The target is a co-chaperone DjlA N-terminal domain-containing protein from Hyphomicrobiales.

Target sequence: MDEAKANAREHFFAAIRTLAASSDSIQTRLINATESILQVTINEFEGDRELKIRFARILDLLAVDQDDLERTAVETAAHMTDFEAVKVADLICDFFIDLH

Starting antibody Fv, numbered sequentially along each chain: VH: QVQLVESGGGVVQPGRSLRLSCAASGFTFSDYAMHWIRQSPGKGLEWVAIIFIVGSRQYYADSVKGRFTISRDNSKNTLYLQMNSLRAEDTAVYYCAKERVSRDITGFALDVWGQGTTVTVSS VL: DIQMTQSPSTLSTSVGDRVTITCRASQSIRSDLAWYQQKPGKAPKLLIYKASTLQSGVPSRFSGSGSGTEFTLTISSLQPDDFATYYCQQTWVVGTFGQGTKLEIK

Every structure and every effect on binding described here is predicted by computation rather than measured.

The first mutant has tyrosine in place of heavy-chain Phe52 and arginine in place of heavy-chain Tyr59, both in CDR-H2. It is expected to be a much weaker binder, and the starting antibody remains the working design. The original rings cover a target helix, Phe52 lying against Ala56, Arg57 and Asp60, and Tyr59 against Lys52, Ile53 and Ala56. The mutant cannot be placed reliably, so its contacts are unknown.

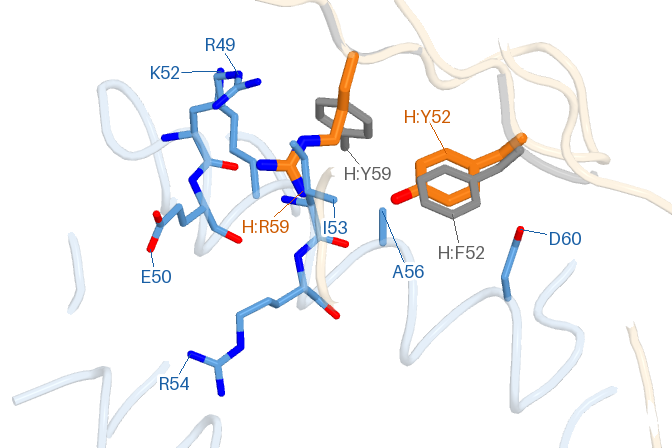
Heavy-chain Tyr52 and Arg59, overlaid on the earlier pose near target Lys52, Ile53, Ala56 and Asp60, with old side chains gray, new ones orange and target residues blue. The close-ups each come from a single predicted structure, whose polar contacts are dashed; the text follows the consensus of the predictions, so the two can differ.

Serine in place of light-chain Val93, in CDR-L3, is expected to enhance affinity. Valine only rests against target Glu50, Ile53 and Arg54. Serine still touches the first two, and it hydrogen-bonds to Glu50 and, through its backbone, to target Arg57. Nearby, light-chain Ile2, Asp32 and Trp92 gain polar contacts. A small hydroxyl side chain seems to suit these charged surroundings, and Ser93 joins the working design.

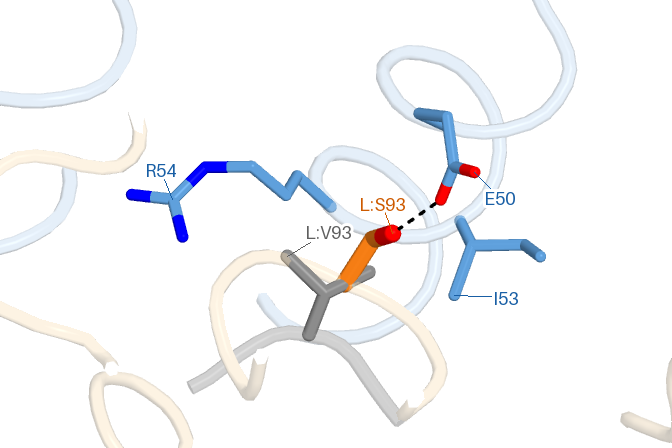
Serine in place of light-chain Val93, with target Glu50, Ile53 and Arg54.

With isoleucine in place of light-chain Ser93, the antibody is expected to be a much weaker binder. Isoleucine lies against target Glu50 and Arg54 but makes neither of serine's hydrogen bonds, and light-chain Ile2 also loses hold of Glu50. Two salt bridges gained elsewhere apparently cannot compensate. Serine stays.

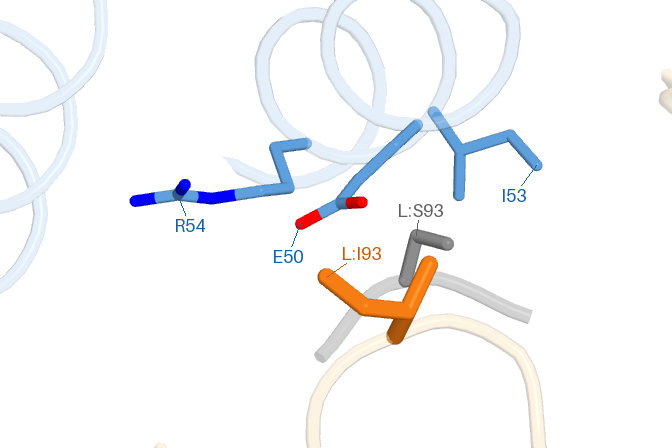
Isoleucine in place of light-chain Ser93, with target Glu50, Ile53 and Arg54.

Arginine in place of light-chain Ser93, together with serine in place of light-chain Val94, is expected to reduce affinity sharply and is not kept. No dependable pose emerges. The pair removes both the hydroxyl that binds target Glu50 and the valine that covers target Ile53, and either change could be responsible.

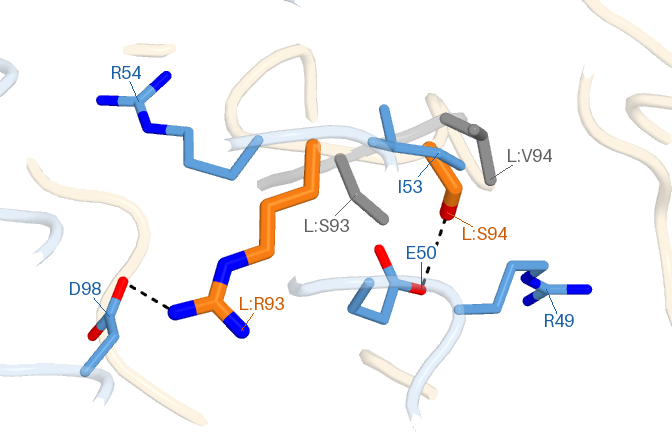
Light-chain Arg93 and Ser94, with target Glu50, Ile53 and Arg54.

On its own, tyrosine in place of heavy-chain Phe52 is expected to give a weaker binder. Both rings meet target Ala56, Arg57 and Asp60, so the contacts do not explain the loss. Perhaps the added hydroxyl is enclosed without a bonding partner. Phenylalanine is retained.

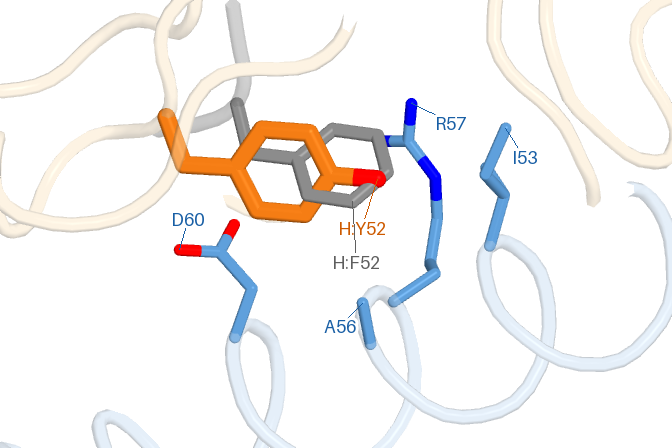
Tyrosine in place of heavy-chain Phe52, with target Ala56, Arg57 and Asp60.

Lysine in place of light-chain Arg30, in CDR-L1, is expected to leave affinity about the same. Both residues pair with target Asp98 while lying close to the like charge of target Arg54. Lysine adds a salt bridge to Asp94, but heavy-chain Arg57 loses its bridge to target Asp60. Either positive side chain appears to serve, and arginine stays.

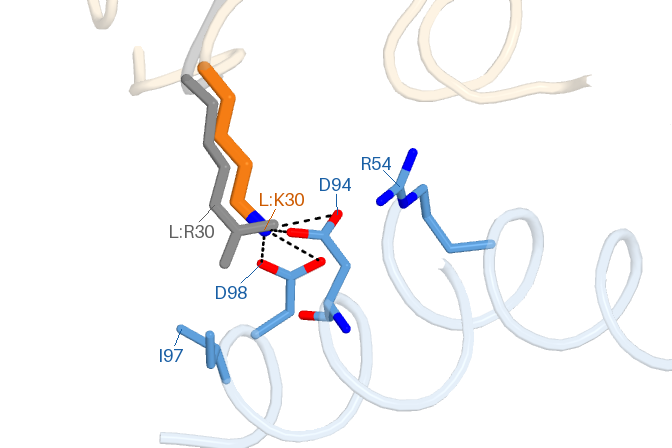
Lysine in place of light-chain Arg30, with target Arg54, Asp94 and Asp98.

Another mutant combines asparagine in place of heavy-chain Phe52, methionine in place of heavy-chain Arg103 in CDR-H3, and tryptophan in place of light-chain Arg30. It is expected to be a far weaker binder and is set aside. Its position on the target is uncertain. Arg103 only grazed target Leu61, so losing the ring at 52 or the salt bridge at 30 seems the likelier cause.

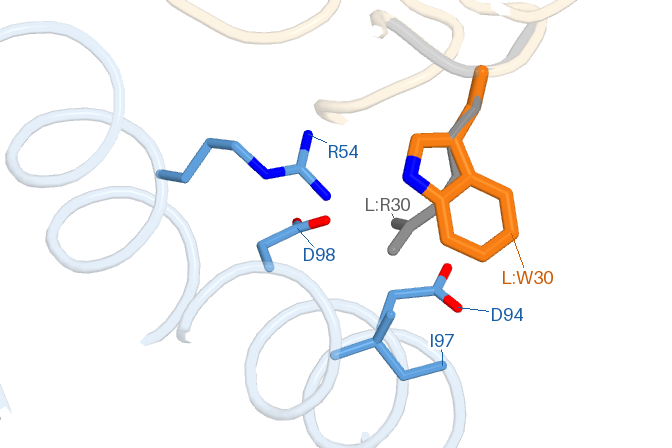
Tryptophan in place of light-chain Arg30, overlaid on the earlier pose near target Arg54, Asp94 and Asp98.

Glycine in place of heavy-chain Val101 and threonine in place of heavy-chain Arg103 are together expected to enhance affinity, and both enter the working design. Position 101 makes no lasting contact before or after, while 103 trades a slight touch on target Leu61 for equally slight ones on Phe83 and Glu84. Two light-chain contacts even disappear. The contacts do not account for the gain, which may come from how CDR-H3 settles.

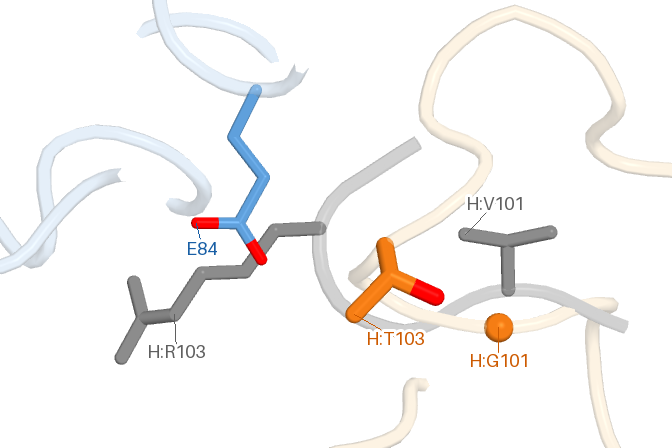
Heavy-chain Gly101 and Thr103 near target Glu84, with the earlier binder overlaid on the new pose.

Tyrosine in place of heavy-chain Ile53, in CDR-H2, is expected to reduce affinity greatly. Like isoleucine, it rests on target Asp60 and bonds to it through the backbone, and it also reaches Leu61. No lost contact explains the result, though the ring may be too bulky here. The substitution is dropped.

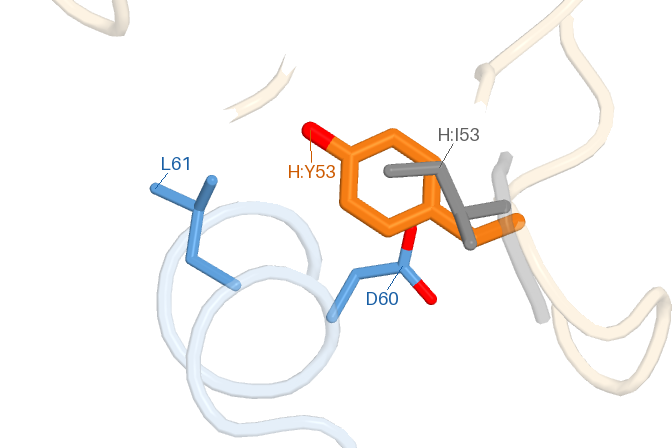
Tyrosine in place of heavy-chain Ile53, with target Asp60 and Leu61.

Leucine in place of heavy-chain Arg57, in CDR-H2, with arginine in place of light-chain Ser93, is expected to make a much weaker binder. The mutant has no trustworthy pose and is discarded. Leucine cannot reproduce the old arginine's salt bridge to target Asp60 or its hydrogen bond to the backbone of Val64. Arginine at 93 would bring bulk and positive charge near target Arg54 and Arg57, but its effect is not isolated.

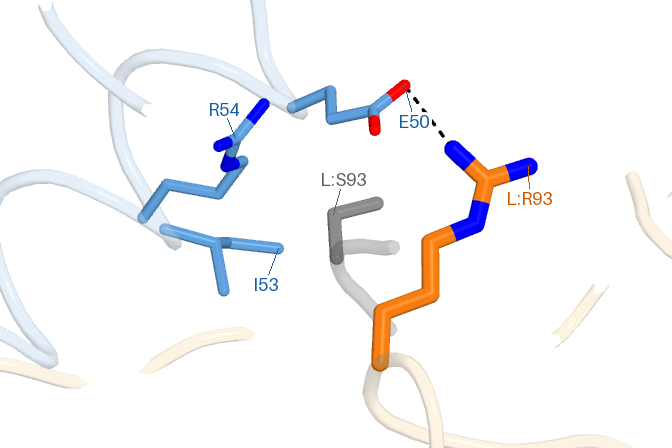
Arginine in place of light-chain Ser93, with target Glu50, Ile53 and Arg54.

Three heavy-chain substitutions come next: threonine in place of Val54, aspartate in place of Glu99 and arginine in place of Thr103. Affinity is expected to be essentially unchanged, and none is adopted. Position 54, in CDR-H2, gives up its backbone bond to target Asp60 and its contact with Ala63. In CDR-H3, the shorter acid at 99 still pairs with target Arg57, and Arg103 leans on target Glu84. Small gains and losses may cancel.

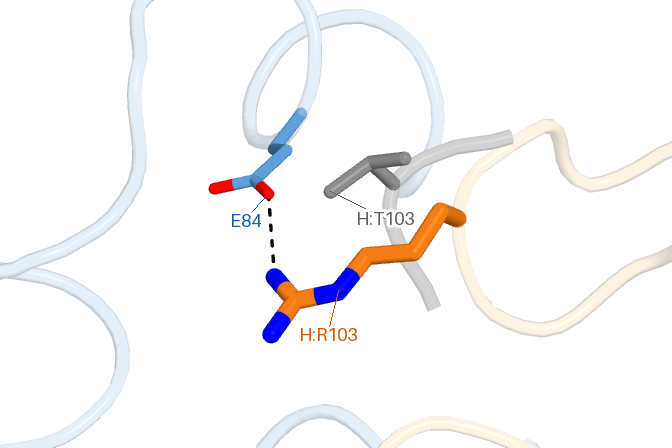
Arginine in place of heavy-chain Thr103, with target Glu84.

A heavy-chain mutant with tyrosine in place of Ile53, glycine in place of Tyr59 and leucine in place of Thr106 is expected to be a much weaker binder. Tyr53 adds a hydrogen bond to the backbone of target Asp60, and Leu106, in CDR-H3, meets target Lys87 as threonine did. Glycine, however, leaves target Lys52, Ile53 and Ala56 without their covering ring. That probably costs something, but Tyr53 alone was already strongly disfavored. The working design is unchanged.

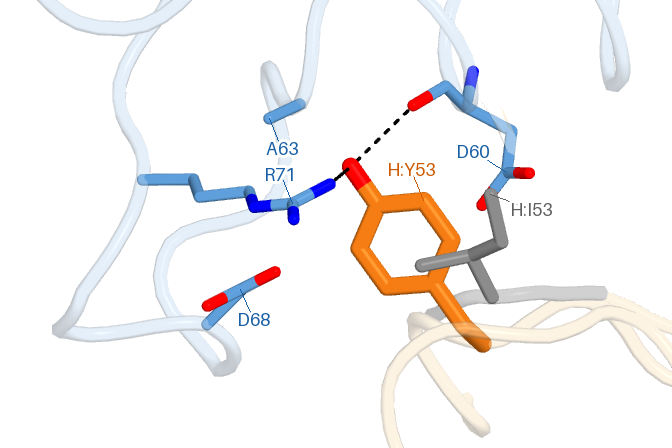
Tyrosine in place of heavy-chain Ile53, with target Asp60, Ala63, Asp68 and Arg71.

Methionine in place of heavy-chain Ile50, in CDR-H2, is expected to reduce affinity. Each residue only brushes target Arg57, and the light chain actually gains contacts, so the interface offers no explanation. The branched isoleucine, which is kept, may support the loop better.

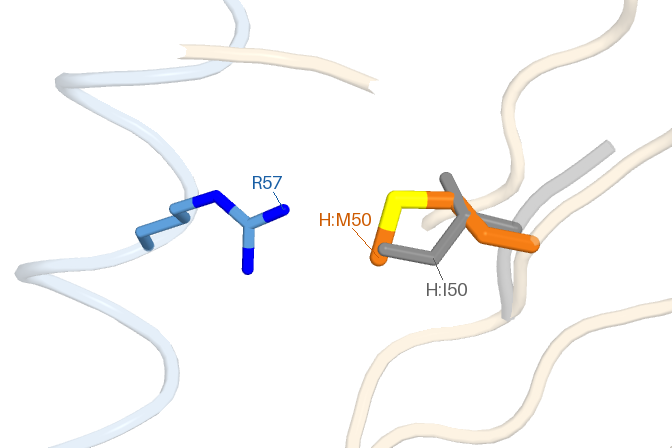
Methionine in place of heavy-chain Ile50, with target Arg57.

With threonine in place of both heavy-chain Ile53 and Val54, and glycine in place of heavy-chain Ser102, the mutant is expected to be a stronger binder. Thr53 keeps isoleucine's contacts with target Asp60 and adds a side-chain hydrogen bond to it. Thr54 loses valine's backbone bond and merely skims Asp60. Gly102 comes just within reach of target Glu84, while heavy-chain Asp104 settles against target Lys87 and heavy-chain Ile105 shifts from Lys87 to Val88. The new hydroxyl bond is a plausible contributor, though the credit cannot be divided. All three substitutions are carried forward.

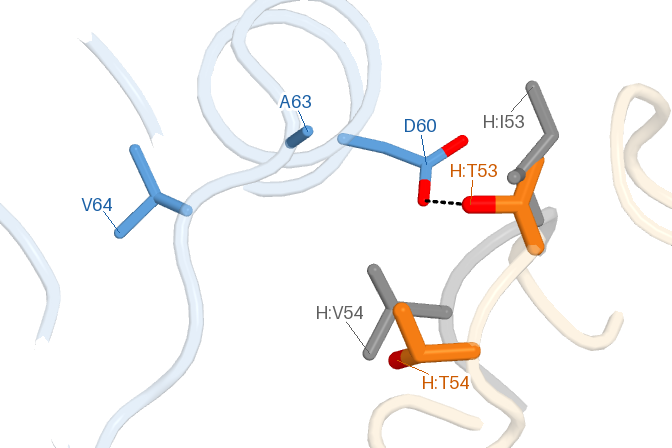
Heavy-chain Thr53 and Thr54, with target Asp60, Ala63 and Val64.

Glycine in place of heavy-chain Phe52 is expected to reduce affinity severely. Packing against target Ala56, Arg57 and Asp60 dwindles to a faint touch on Asp60, and heavy-chain Thr53 and Asp104 lose packing too. The ring, which stays, seems both to fill space and to steady other contacts.

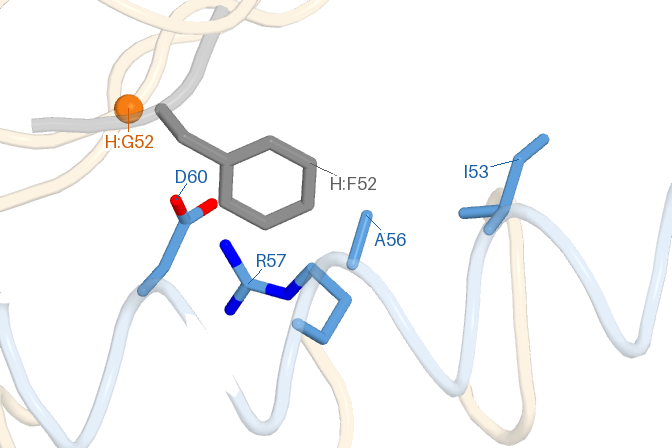
Glycine in place of heavy-chain Phe52, with target Ala56, Arg57 and Asp60.

Valine in place of heavy-chain Ile105, in CDR-H3, is expected to give a comparable binder. The shorter side chain keeps target Leu61 but no longer reaches Glu84 or Val88, suggesting that those outer contacts add little. The working design keeps isoleucine.

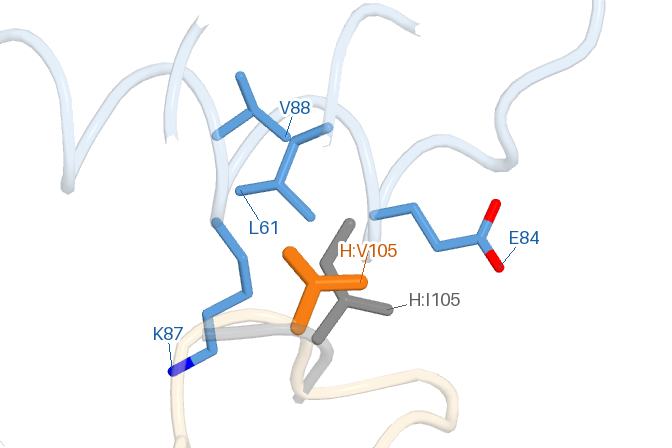
Valine in place of heavy-chain Ile105, with target Leu61, Glu84 and Val88.

Serine in place of heavy-chain Asp104, alanine in place of light-chain Trp92 and valine in place of light-chain Ser93 are jointly expected to reduce affinity. Ser104 forfeits the salt bridge to target Lys87. Ala92 scarcely reaches target Arg54, where tryptophan spanned Glu50, Arg54 and Asp98. Val93 keeps the backbone bond to target Arg57 but cannot hydrogen-bond to Glu50. Each loss could contribute, and none of the substitutions is kept.

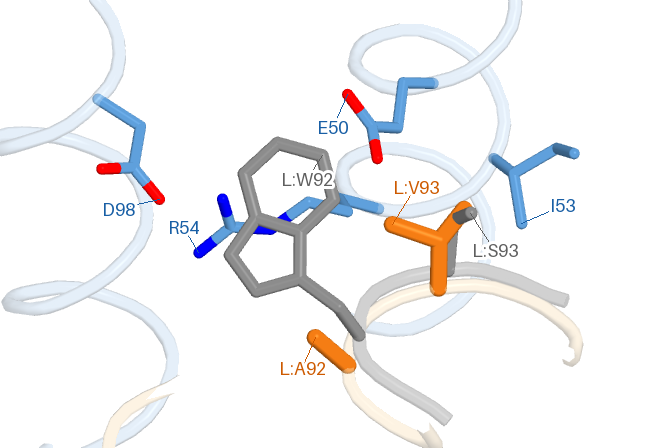
Light-chain Ala92 and Val93, with target Glu50, Ile53, Arg54 and Asp98.

Aspartate in place of heavy-chain Thr54 is expected to have little effect on affinity. A glancing contact with target Asp60 becomes one with Val64, as suits a tolerant position at the rim. Threonine remains.

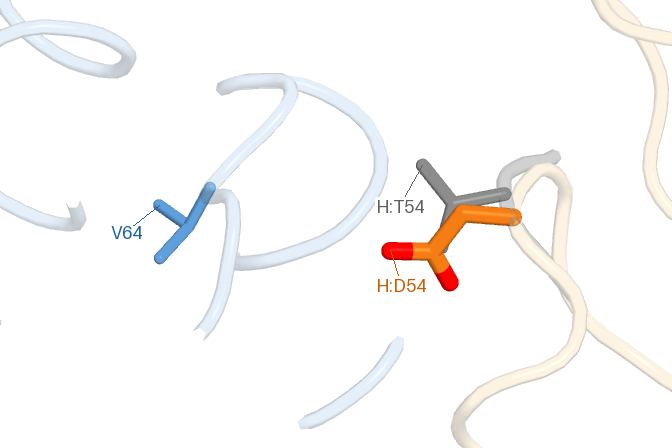
Aspartate in place of heavy-chain Thr54, with target Val64.

The best design overall carries heavy-chain Thr53, Thr54, Gly101, Gly102 and Thr103, and light-chain Ser93. It is expected to be a much stronger binder than the starting antibody, and its interface is modelled with confidence.

Final sequence: VH: QVQLVESGGGVVQPGRSLRLSCAASGFTFSDYAMHWIRQSPGKGLEWVAIIFTTGSRQYYADSVKGRFTISRDNSKNTLYLQMNSLRAEDTAVYYCAKERGGTDITGFALDVWGQGTTVTVSS VL: DIQMTQSPSTLSTSVGDRVTITCRASQSIRSDLAWYQQKPGKAPKLLIYKASTLQSGVPSRFSGSGSGTEFTLTISSLQPDDFATYYCQQTWSVGTFGQGTKLEIK

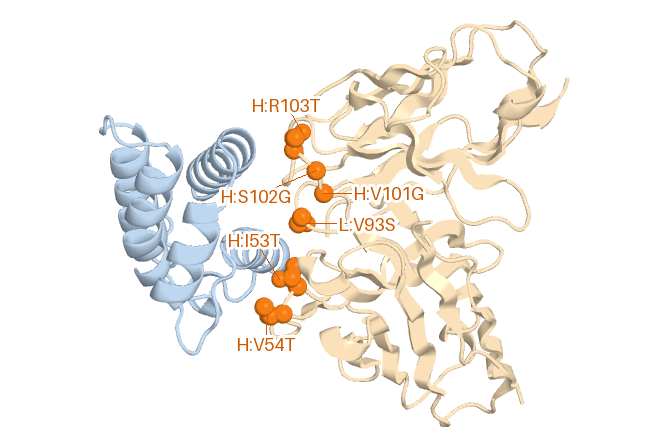
The final complex, with the target pale blue, the binder pale orange and side chains that differ from the start as orange spheres.

The predictions favor a binder that covers the target helix from Glu50 to Leu61 with aromatic rings and meets its acids with small hydroxyl groups. Heavy-chain 52 is best as phenylalanine, over target Ala56 and Arg57. Heavy-chain Tyr59 and light-chain Trp92 also pack broadly, although they were changed only in combinations. Serine at light-chain 93 suits target Glu50, and threonine at heavy-chain 53, gained alongside other substitutions, bonds to target Asp60.

Around this core, the favored designs keep complementary charges: an acid at heavy-chain 99 for target Arg57, aspartate at heavy-chain 104 for target Lys87, and arginine or lysine at light-chain 30 for target Asp94 and Asp98. They place isoleucine or valine at heavy-chain 105 against target Leu61 and small residues at heavy-chain 101 to 103, while heavy-chain 54 appears permissive. The predictions argue against removing or hydroxylating the ring at heavy-chain 52, against tyrosine at heavy-chain 53 or methionine at heavy-chain 50, and against hydrophobic or bulky side chains at light-chain 93.